# Side-chain swaps in a minibinder against a fasciclin domain protein

The target is a fasciclin domain protein from Candidatus Prometheoarchaeum syntrophicum.

Target sequence: MNAFNLFLEGIEAVKLTEDLKDKGPFTIIAPVEEAIRKLPEKTIFKLFHDKEVLRKVFSNHILPGKHSSFDLSHRKSIPTLEGNMIEIFQNGEKIGSANILIKDILGTNGVIHIVDNLMVPDDVFDFQV

Starting binder sequence: SNKKEFEKGMKNAKEMLEELEKMKKENGGKIDTYIAYAAQILLFFLLIDAKDDEEARKEVEKYAKRLKKVLEN

Modelled complex:
Amino acid sequence: MNAFNLFLEGIEAVKLTEDLKDKGPFTIIAPVEEAIRKLPEKTIFKLFHDKEVLRKVFSNHILPGKHSSFDLSHRKSIPTLEGNMIEIFQNGEKIGSANILIKDILGTNGVIHIVDNLMVPDDVFDFQV
Amino acid sequence: SNKKEFEKGMKNAKEMLEELEKMKKENGGKIDTYIAYAAQILLFFLLIDAKDDEEARKEVEKYAKRLKKVLEN
Repeated sequence: MNAFNLFLEGIEAVKLTEDLKDKGPFTIIAPVEEAIRKLPEKTIFKLFHDKEVLRKVFSNHILPGKHSSFDLSHRKSIPTLEGNMIEIFQNGEKIGSANILIKDILGTNGVIHIVDNLMVPDDVFDFQV
Repeated sequence: SNKKEFEKGMKNAKEMLEELEKMKKENGGKIDTYIAYAAQILLFFLLIDAKDDEEARKEVEKYAKRLKKVLEN
């Protein structure tokens, strides 16, 4: 996979594609390339060189069920496949630390929303390194 | 497998790609990078939804190749 789509590269590397086959529906919260590239270099290295961490972070971007932007606007929080609860703000326009850039991409087994930030679980990264 | 949702997704991917191709032709090669990214993500997950269906996979890969051409200068 080329370096222009680190999110998809990571999804494939930890075999989340296999976990999604024949299951669903799912909502995919896909961070843009810049959202990953703006992280500190040490953080990017840890993320992509520890498959347990990569899988945990990226499964935090997959929501069980089909959640349109309308559905999100009527919730205060929503669980991820990783098991975290992510808070929803600004009437569904912000999911955790991420703003929705493009919403309601239909036609998969679920829904895709493009966001401007990577949603990292609080207990996954040591931000003091 | 949900054929109806897959066909809807393929239609959406086609529409995004046609918009990008139009932008490239009319804007001196400049395209909306967020639409291009959205198309990338959609085609990737459509390929997952195609599973082992060779006809569906071929169709997704056809559009993925067209997108790759749009992204080239």

All structures and binding outcomes here are predicted by computation, not measured.

## Variant 1

Combining p.Met16Phe and p.Leu42Trp is predicted to be a large loss for binding. In the parent, here the starting binder, Met16 in helix 1 and Leu42 in helix 2 both rest against target Ile105. Phe16 finds no lasting partner, while Trp42 spreads along target Ile105, Leu106 and Gly107 and hydrogen-bonds to the Leu106 backbone. The binder shifts, and its Asn12 loses its own bond to that backbone, suggesting that the added bulk is hard to accommodate.

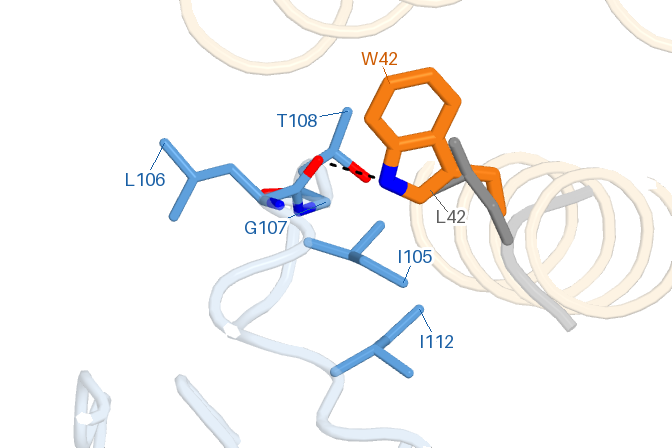
The p.Leu42Trp swap near target Ile105, Leu106 and Gly107, with the old side chain gray, the new one orange and target residues blue. In every panel, a dashed line is a polar contact in that particular model; the discussion ignores those that don't recur across predictions.

## Variant 2

Together, p.Phe6Tyr, p.Gly9Leu, p.Ile35Val and p.Ile41Leu yield a binder expected to grip far less firmly than the parent. Leu41 keeps isoleucine's contacts with target Leu8, Ala30, Ile112 and Ile114, while positions 6 and 35 remain marginal. Leu9 presses on target Leu106 through Thr108, where glycine only grazed the surface. It may prop helix 1 away, since binder Asn12 and Met16 lose their contacts.

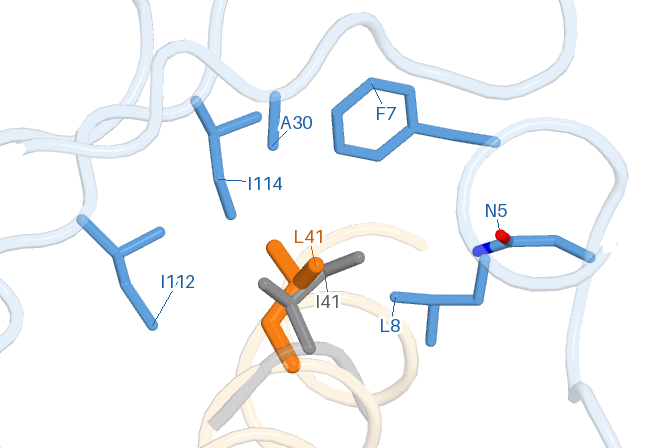
The p.Ile41Leu swap among target Leu8, Ala30, Ile112 and Ile114.

## Variant 3

With p.Tyr34Trp and p.Leu42Phe, the modelled hold on the target loosens sharply. In the parent's helix 2, Tyr34 lies on target Val32 and Leu101, and Leu42 on target Ile105. Both replacements are larger, so crowding is plausible, but no reliable bound arrangement emerges to show it.

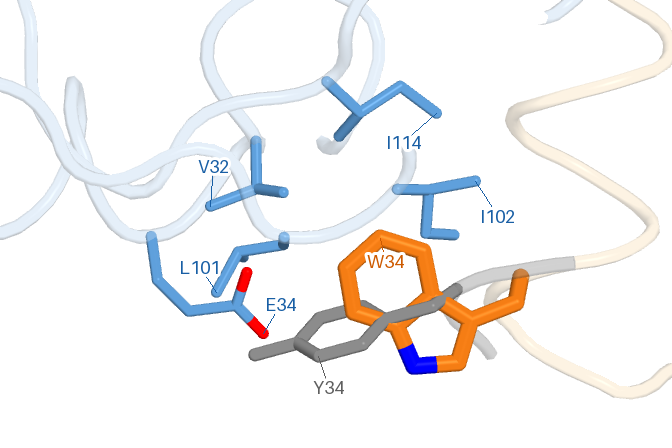
The p.Tyr34Trp swap beside target Val32, Leu101 and Ile102.

## Variant 4

With p.Tyr34Lys and p.Phe45His applied, predicted binding is greatly reduced. Lys34 keeps target Leu101 but gives up Val32. In helix 2, Phe45 covers target Leu20, Ile28 and Thr108; His45 leaves Leu20, reaches Gly110 and Ile112, and hydrogen-bonds to Thr108. A polar ring may be a poor match for this largely hydrophobic patch, even with the new bond.

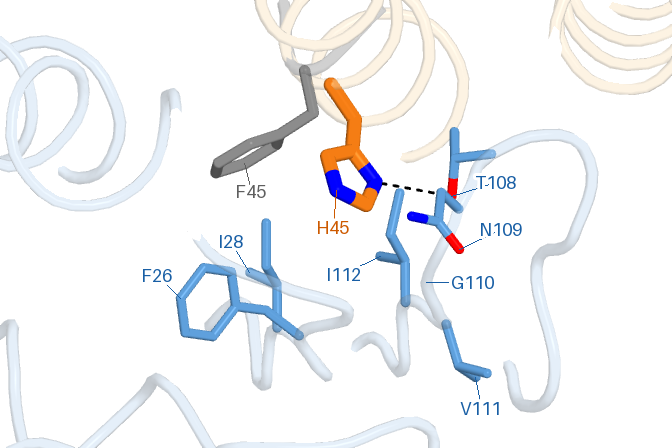
The p.Phe45His swap near target Ile28, Thr108 and Ile112.

## Variant 5

The pair p.Lys8Ala and p.Phe44Ala is a computed loss for binding. Binder Lys8 only brushes target Gly107, whereas Phe44 in helix 2 spans target Leu8, Ile11, Glu12 and Thr17. Ala44 reaches only Leu8, so the lost ring surface is the likelier cause.

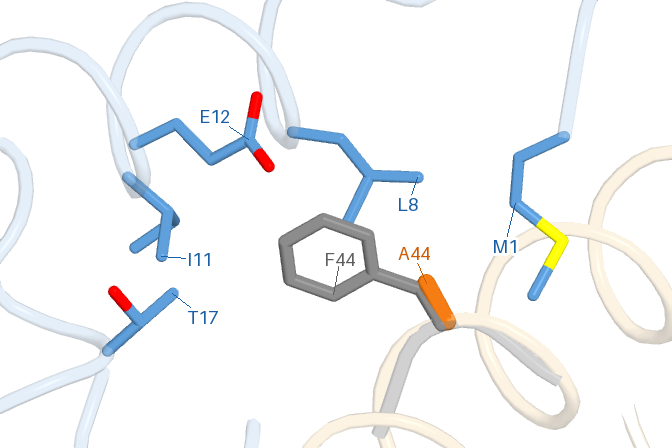
The p.Phe44Ala swap facing target Leu8, Ile11, Glu12 and Thr17.

## Variant 6

The swaps p.Asn12Gln, p.Ile41Thr, p.Lys51Glu and p.Ala64Arg yield a binder predicted to grip more firmly than the parent. The longer Gln12 keeps the hydrogen bond to the target Leu106 backbone and adds packing on Ile105. Glu51, in a binder loop, forms a salt bridge with target Lys21, replacing lysine's bridge to Asp22. The smaller Thr41 retains only target Ile112, and Arg64 in helix 3 makes no lasting contact.

Binder Thr33, Ala36 and Tyr37 now meet target Met1, and Tyr37 trades its hydrogen bonds to target Asn5 and the Pro31 backbone for one to Glu34. No single swap can take the credit, and all four carry forward in the new parent.

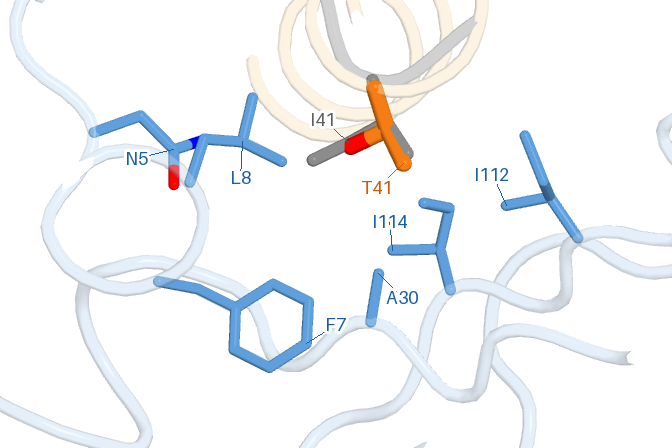
The p.Ile41Thr swap among target Leu8, Ala30, Ile112 and Ile114.

## Variant 7

With p.Thr33Val and p.Tyr34Lys, the predicted hold is essentially unchanged, and the parent stays. Val33 touches target Met1 as threonine does. Lys34 loses target Val32 but keeps Leu101 and Ile102, presumably through its hydrocarbon stem, while binder Tyr37 loses its bond to target Glu34. This tolerance points toward His45 as the trouble in variant 4, although the parents differ.

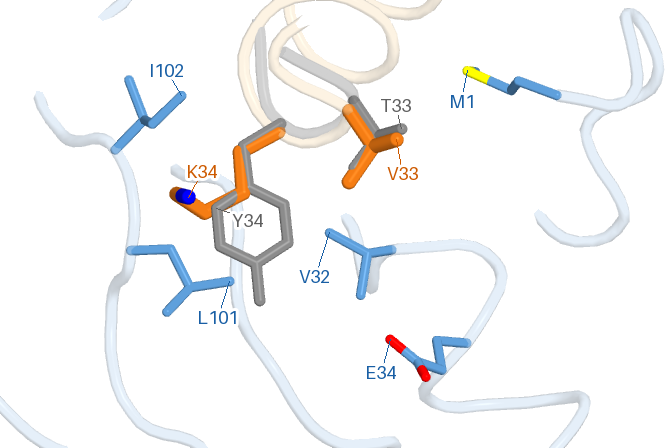
The p.Thr33Val and p.Tyr34Lys swaps near target Met1, Val32, Leu101 and Ile102.

## Variant 8

With p.Met16Lys, p.Thr33Asn, p.Ile35Val and p.Phe45Leu applied, expected binding is much reduced. The binder settles differently: Lys16 leaves target Ile105 for a salt bridge with Glu12, and Asn33 leaves target Met1 to hydrogen-bond with Thr108 and the Lys21 backbone. Leu45 moves from the target Leu20 and Ile28 patch to Val32 and Ile114, while Val35 has no steady partner. The new polar contacts apparently cannot make up for the original packing.

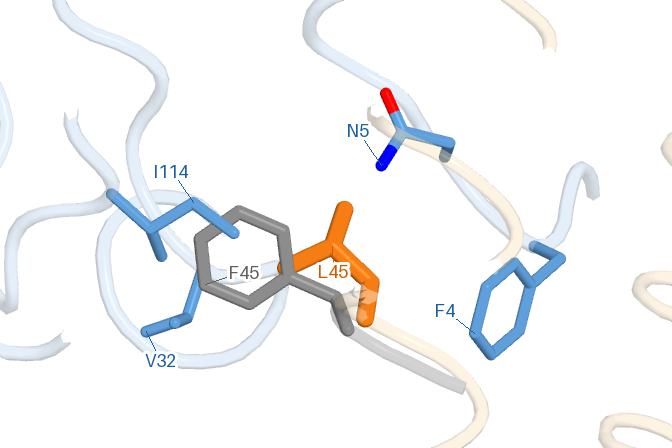
The p.Phe45Leu swap near target Val32 and Ile114, with the parent laid onto the new pose.

## Variant 9

The set p.Tyr37Phe, p.Ala38Asn, p.Phe44Thr and p.Asp49His is a large predicted loss for binding. These helix 2 swaps remove the hydroxyl that bonds to target Glu34, put an amide where alanine meets target Ile114, strip the ring from target Leu8 and Ile11, and replace the carboxylate that bonds to the target Asn109 backbone. No dependable complex forms in the model, so their effects cannot be separated.

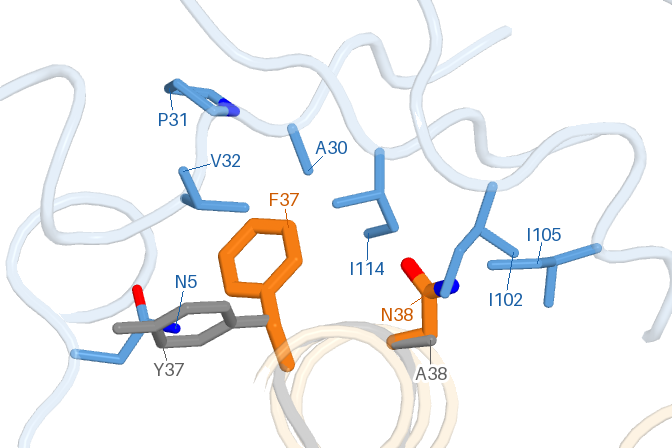
The p.Tyr37Phe and p.Ala38Asn swaps near target Val32 and Ile114, with the variant laid onto the parent's pose.

## Variant 10

Together, p.Ala36Gly, p.Ala38His, p.Leu46Ile and p.Asp49His yield a binder modelled to grip far less firmly than the parent. Again the placement is too uncertain to give contacts. Gly36 removes the methyl that meets target Met1 and may weaken helix 2, while His38 may crowd target Ile114. Binder Leu46 is peripheral, but losing Asp49 could cost the hydrogen bond to target Asn109.

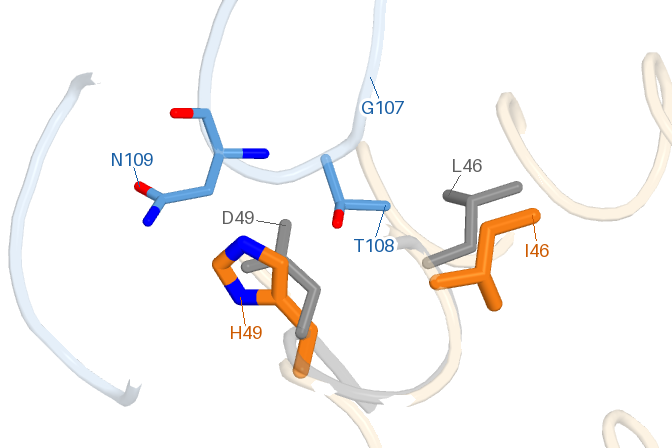
The p.Asp49His and p.Leu46Ile swaps beside target Gly107, Thr108 and Asn109.

## Variant 11

With p.Glu5Gln, p.Tyr37Trp, p.Leu46Phe and p.Leu71Val, the computed hold loosens greatly. Gln5 gains a hydrogen bond to the target Gly107 backbone, Phe46 settles against target Gly107 and Thr108, and Val71 in helix 3 keeps target Met1 and Ala3. Trp37 keeps target Met1, Val32 and Glu33 but loses Glu34. Since variant 7 tolerates losing that hydrogen bond, the contacts do not explain so large a drop.

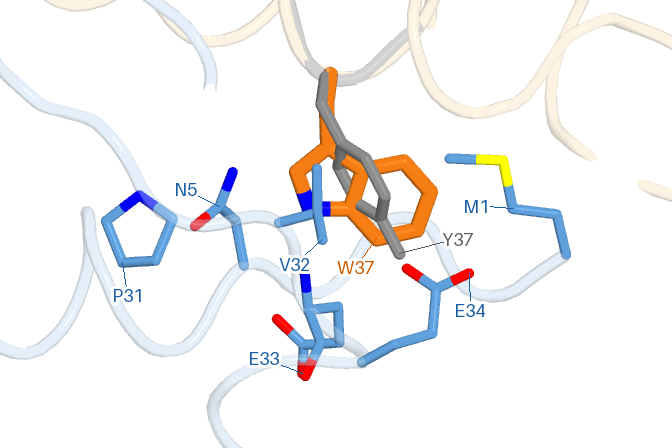
The p.Tyr37Trp swap near target Met1, Val32, Glu33 and Glu34.

## Variant 12

With p.Phe6Thr and p.Thr33Asp applied, predicted binding is reduced. Thr6 loses a glancing contact with target Gly107, and Asp33 loses threonine's packing on target Met1. Binder Tyr37 lets go of its bond to target Glu34 and returns to Asn5 and Pro31. A carboxylate at position 33 may be ill suited to a methionine neighbor with an acidic residue nearby.

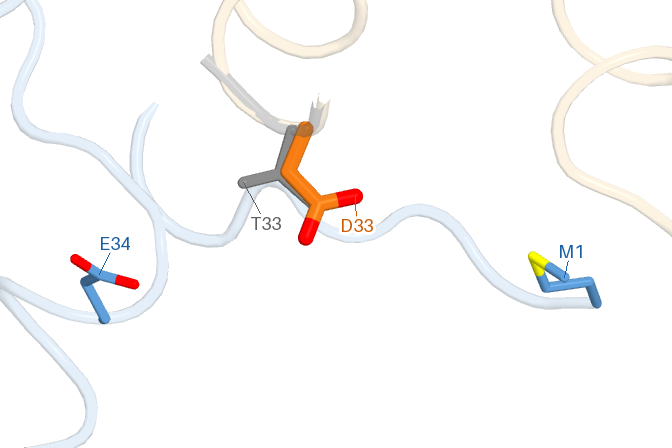
The p.Thr33Asp swap near target Met1 and Glu34.

## Variant 13

Pairing p.Leu42Tyr with p.Glu51Tyr is expected to be a large loss for binding. Tyr51 exchanges the salt bridge with target Lys21 for a hydrogen bond to Asp22. Tyr42 keeps target Ile105 and Ile112, extends over Leu106 and Gly107, and bonds to the Leu106 backbone, while binder Gln12 and Met16 lose target Ile105. As with tryptophan, a ring here seems to gain contacts at the expense of helix 1.

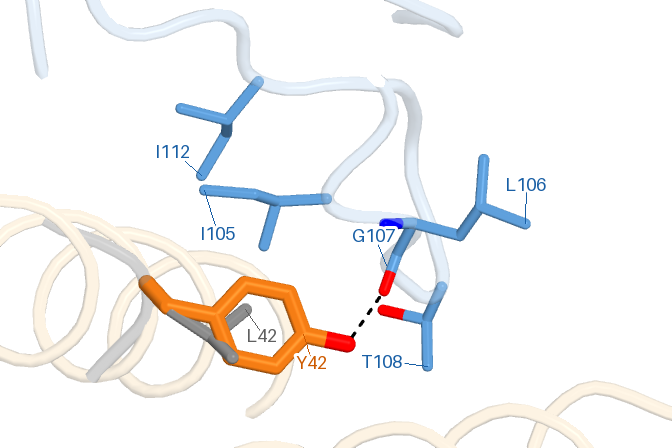
The p.Leu42Tyr swap beside target Ile105, Leu106, Gly107 and Ile112.

## Variant 14

The swaps p.Ala38Glu and p.Ile48Asp yield a binder predicted to grip much less firmly than the parent. Both put negative charges in helix 2 where nonpolar side chains sit, Ala38 against target Ile114 and Ile48 against target Thr17. Burying a carboxylate is costly and could explain the result, though the model offers no trustworthy complex to inspect.

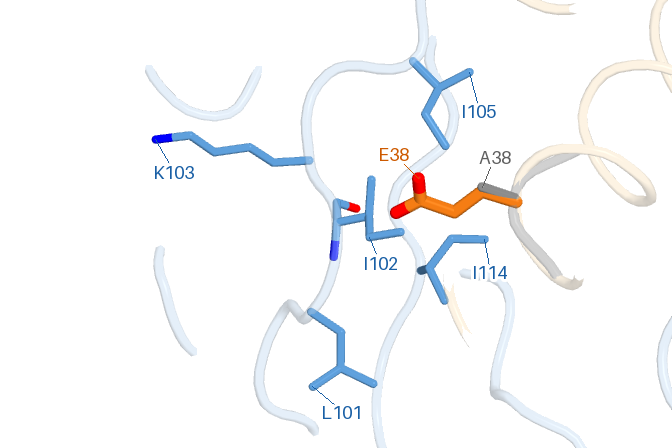
The p.Ala38Glu swap near target Ile102, Ile105 and Ile114, with the variant laid onto the parent's pose.

## Variant 15

With p.Tyr37Phe and p.Ala38Ile, the modelled hold loosens sharply. Phe37 leaves target Met1, Glu33 and Glu34 to lie against Asn5, Ala30 through Val32, and Ile114. Ile38 only skims the target despite its size, and binder Gln12 and Met16 lose their contacts with the target strand at Ile105 and Leu106. Even a hydrophobic replacement for Ala38 may be too bulky, though the ring swap could also contribute.

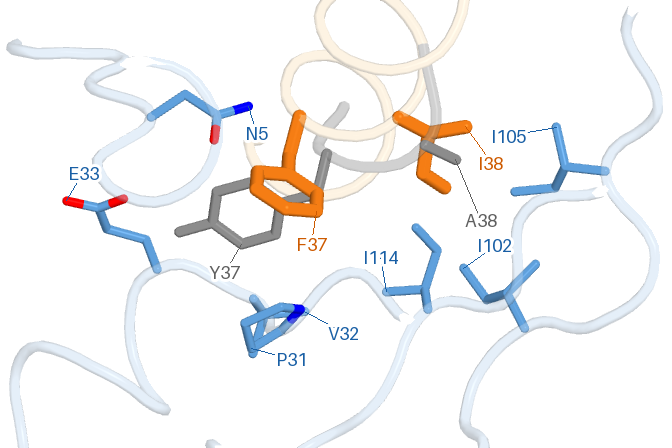
The p.Tyr37Phe and p.Ala38Ile swaps near target Pro31, Val32, Ile105 and Ile114.

## Variant 16

With p.Asn2Lys and p.Gly9Ala applied, predicted binding is enhanced. In helix 1, Lys2 just reaches target Thr108, where asparagine has no steady contact. Ala9 turns glycine's faint touch into packing on target Gly107. A methyl may fill a gap too narrow for leucine, and alanine also favors helices, but neither swap is tested alone. Both carry forward.

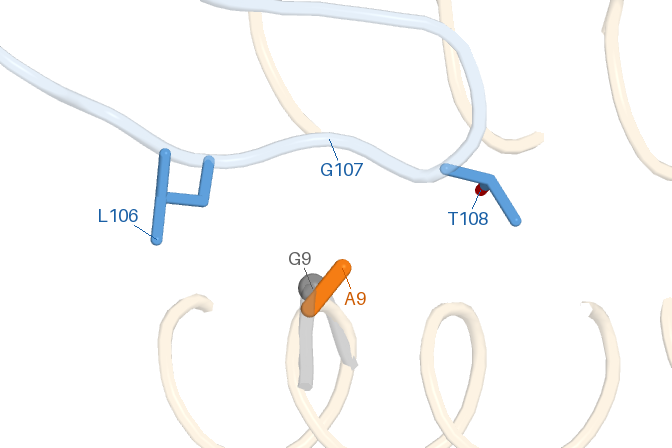
The p.Gly9Ala swap facing target Leu106, Gly107 and Thr108.

## What the target wants from a binder

Variant 16, which includes the swaps of variant 6, is the best design overall. It is predicted to bind far better than the start, with a confidently modelled interface.

Final binder sequence: SKKKEFEKAMKQAKEMLEELEKMKKENGGKIDTYIAYAAQTLLFFLLIDAEDDEEARKEVEKYRKRLKKVLEN

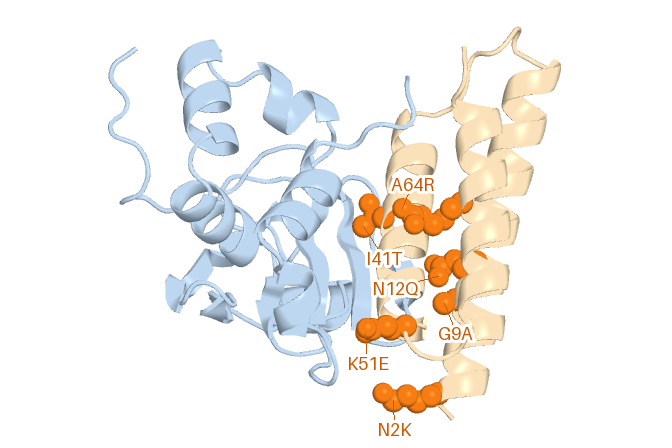
The whole final complex, with the target pale blue, the binder pale orange and side chains that differ from the start as orange spheres.

Most of the following preferences are inferred from combined swaps. The predictions favor a largely hydrophobic face on binder helix 2, with Phe44 over target Leu8 and Ile11, Phe45 over target Leu20 and Ile28, and Ile48 on target Thr17. Tyr37 fits beside target Met1 and Val32 through Glu34. Position 34 accepts tyrosine or lysine against target Leu101, and position 33 accepts threonine or valine against target Met1.

Along the target's strands, the models prefer modest side chains: Ala9 at Gly107, Ala38 at Ile114, Thr41 at Ile112 and Leu42 at Ile105. Polar partners complete the interface, with binder Gln12 bonding to the target Leu106 backbone, Gln40 to target Ala3 and Asn5, Asp49 to target Thr108 and Asn109, and Glu51 pairing with target Lys21.

The predictions disfavor aromatic rings at binder position 42, anything tried that is larger than alanine at 9 or 38, replacing the rings at 37, 44 and 45, and acidic side chains at 33 or 48. They also argue against prizing a new contact that displaces the packing around it.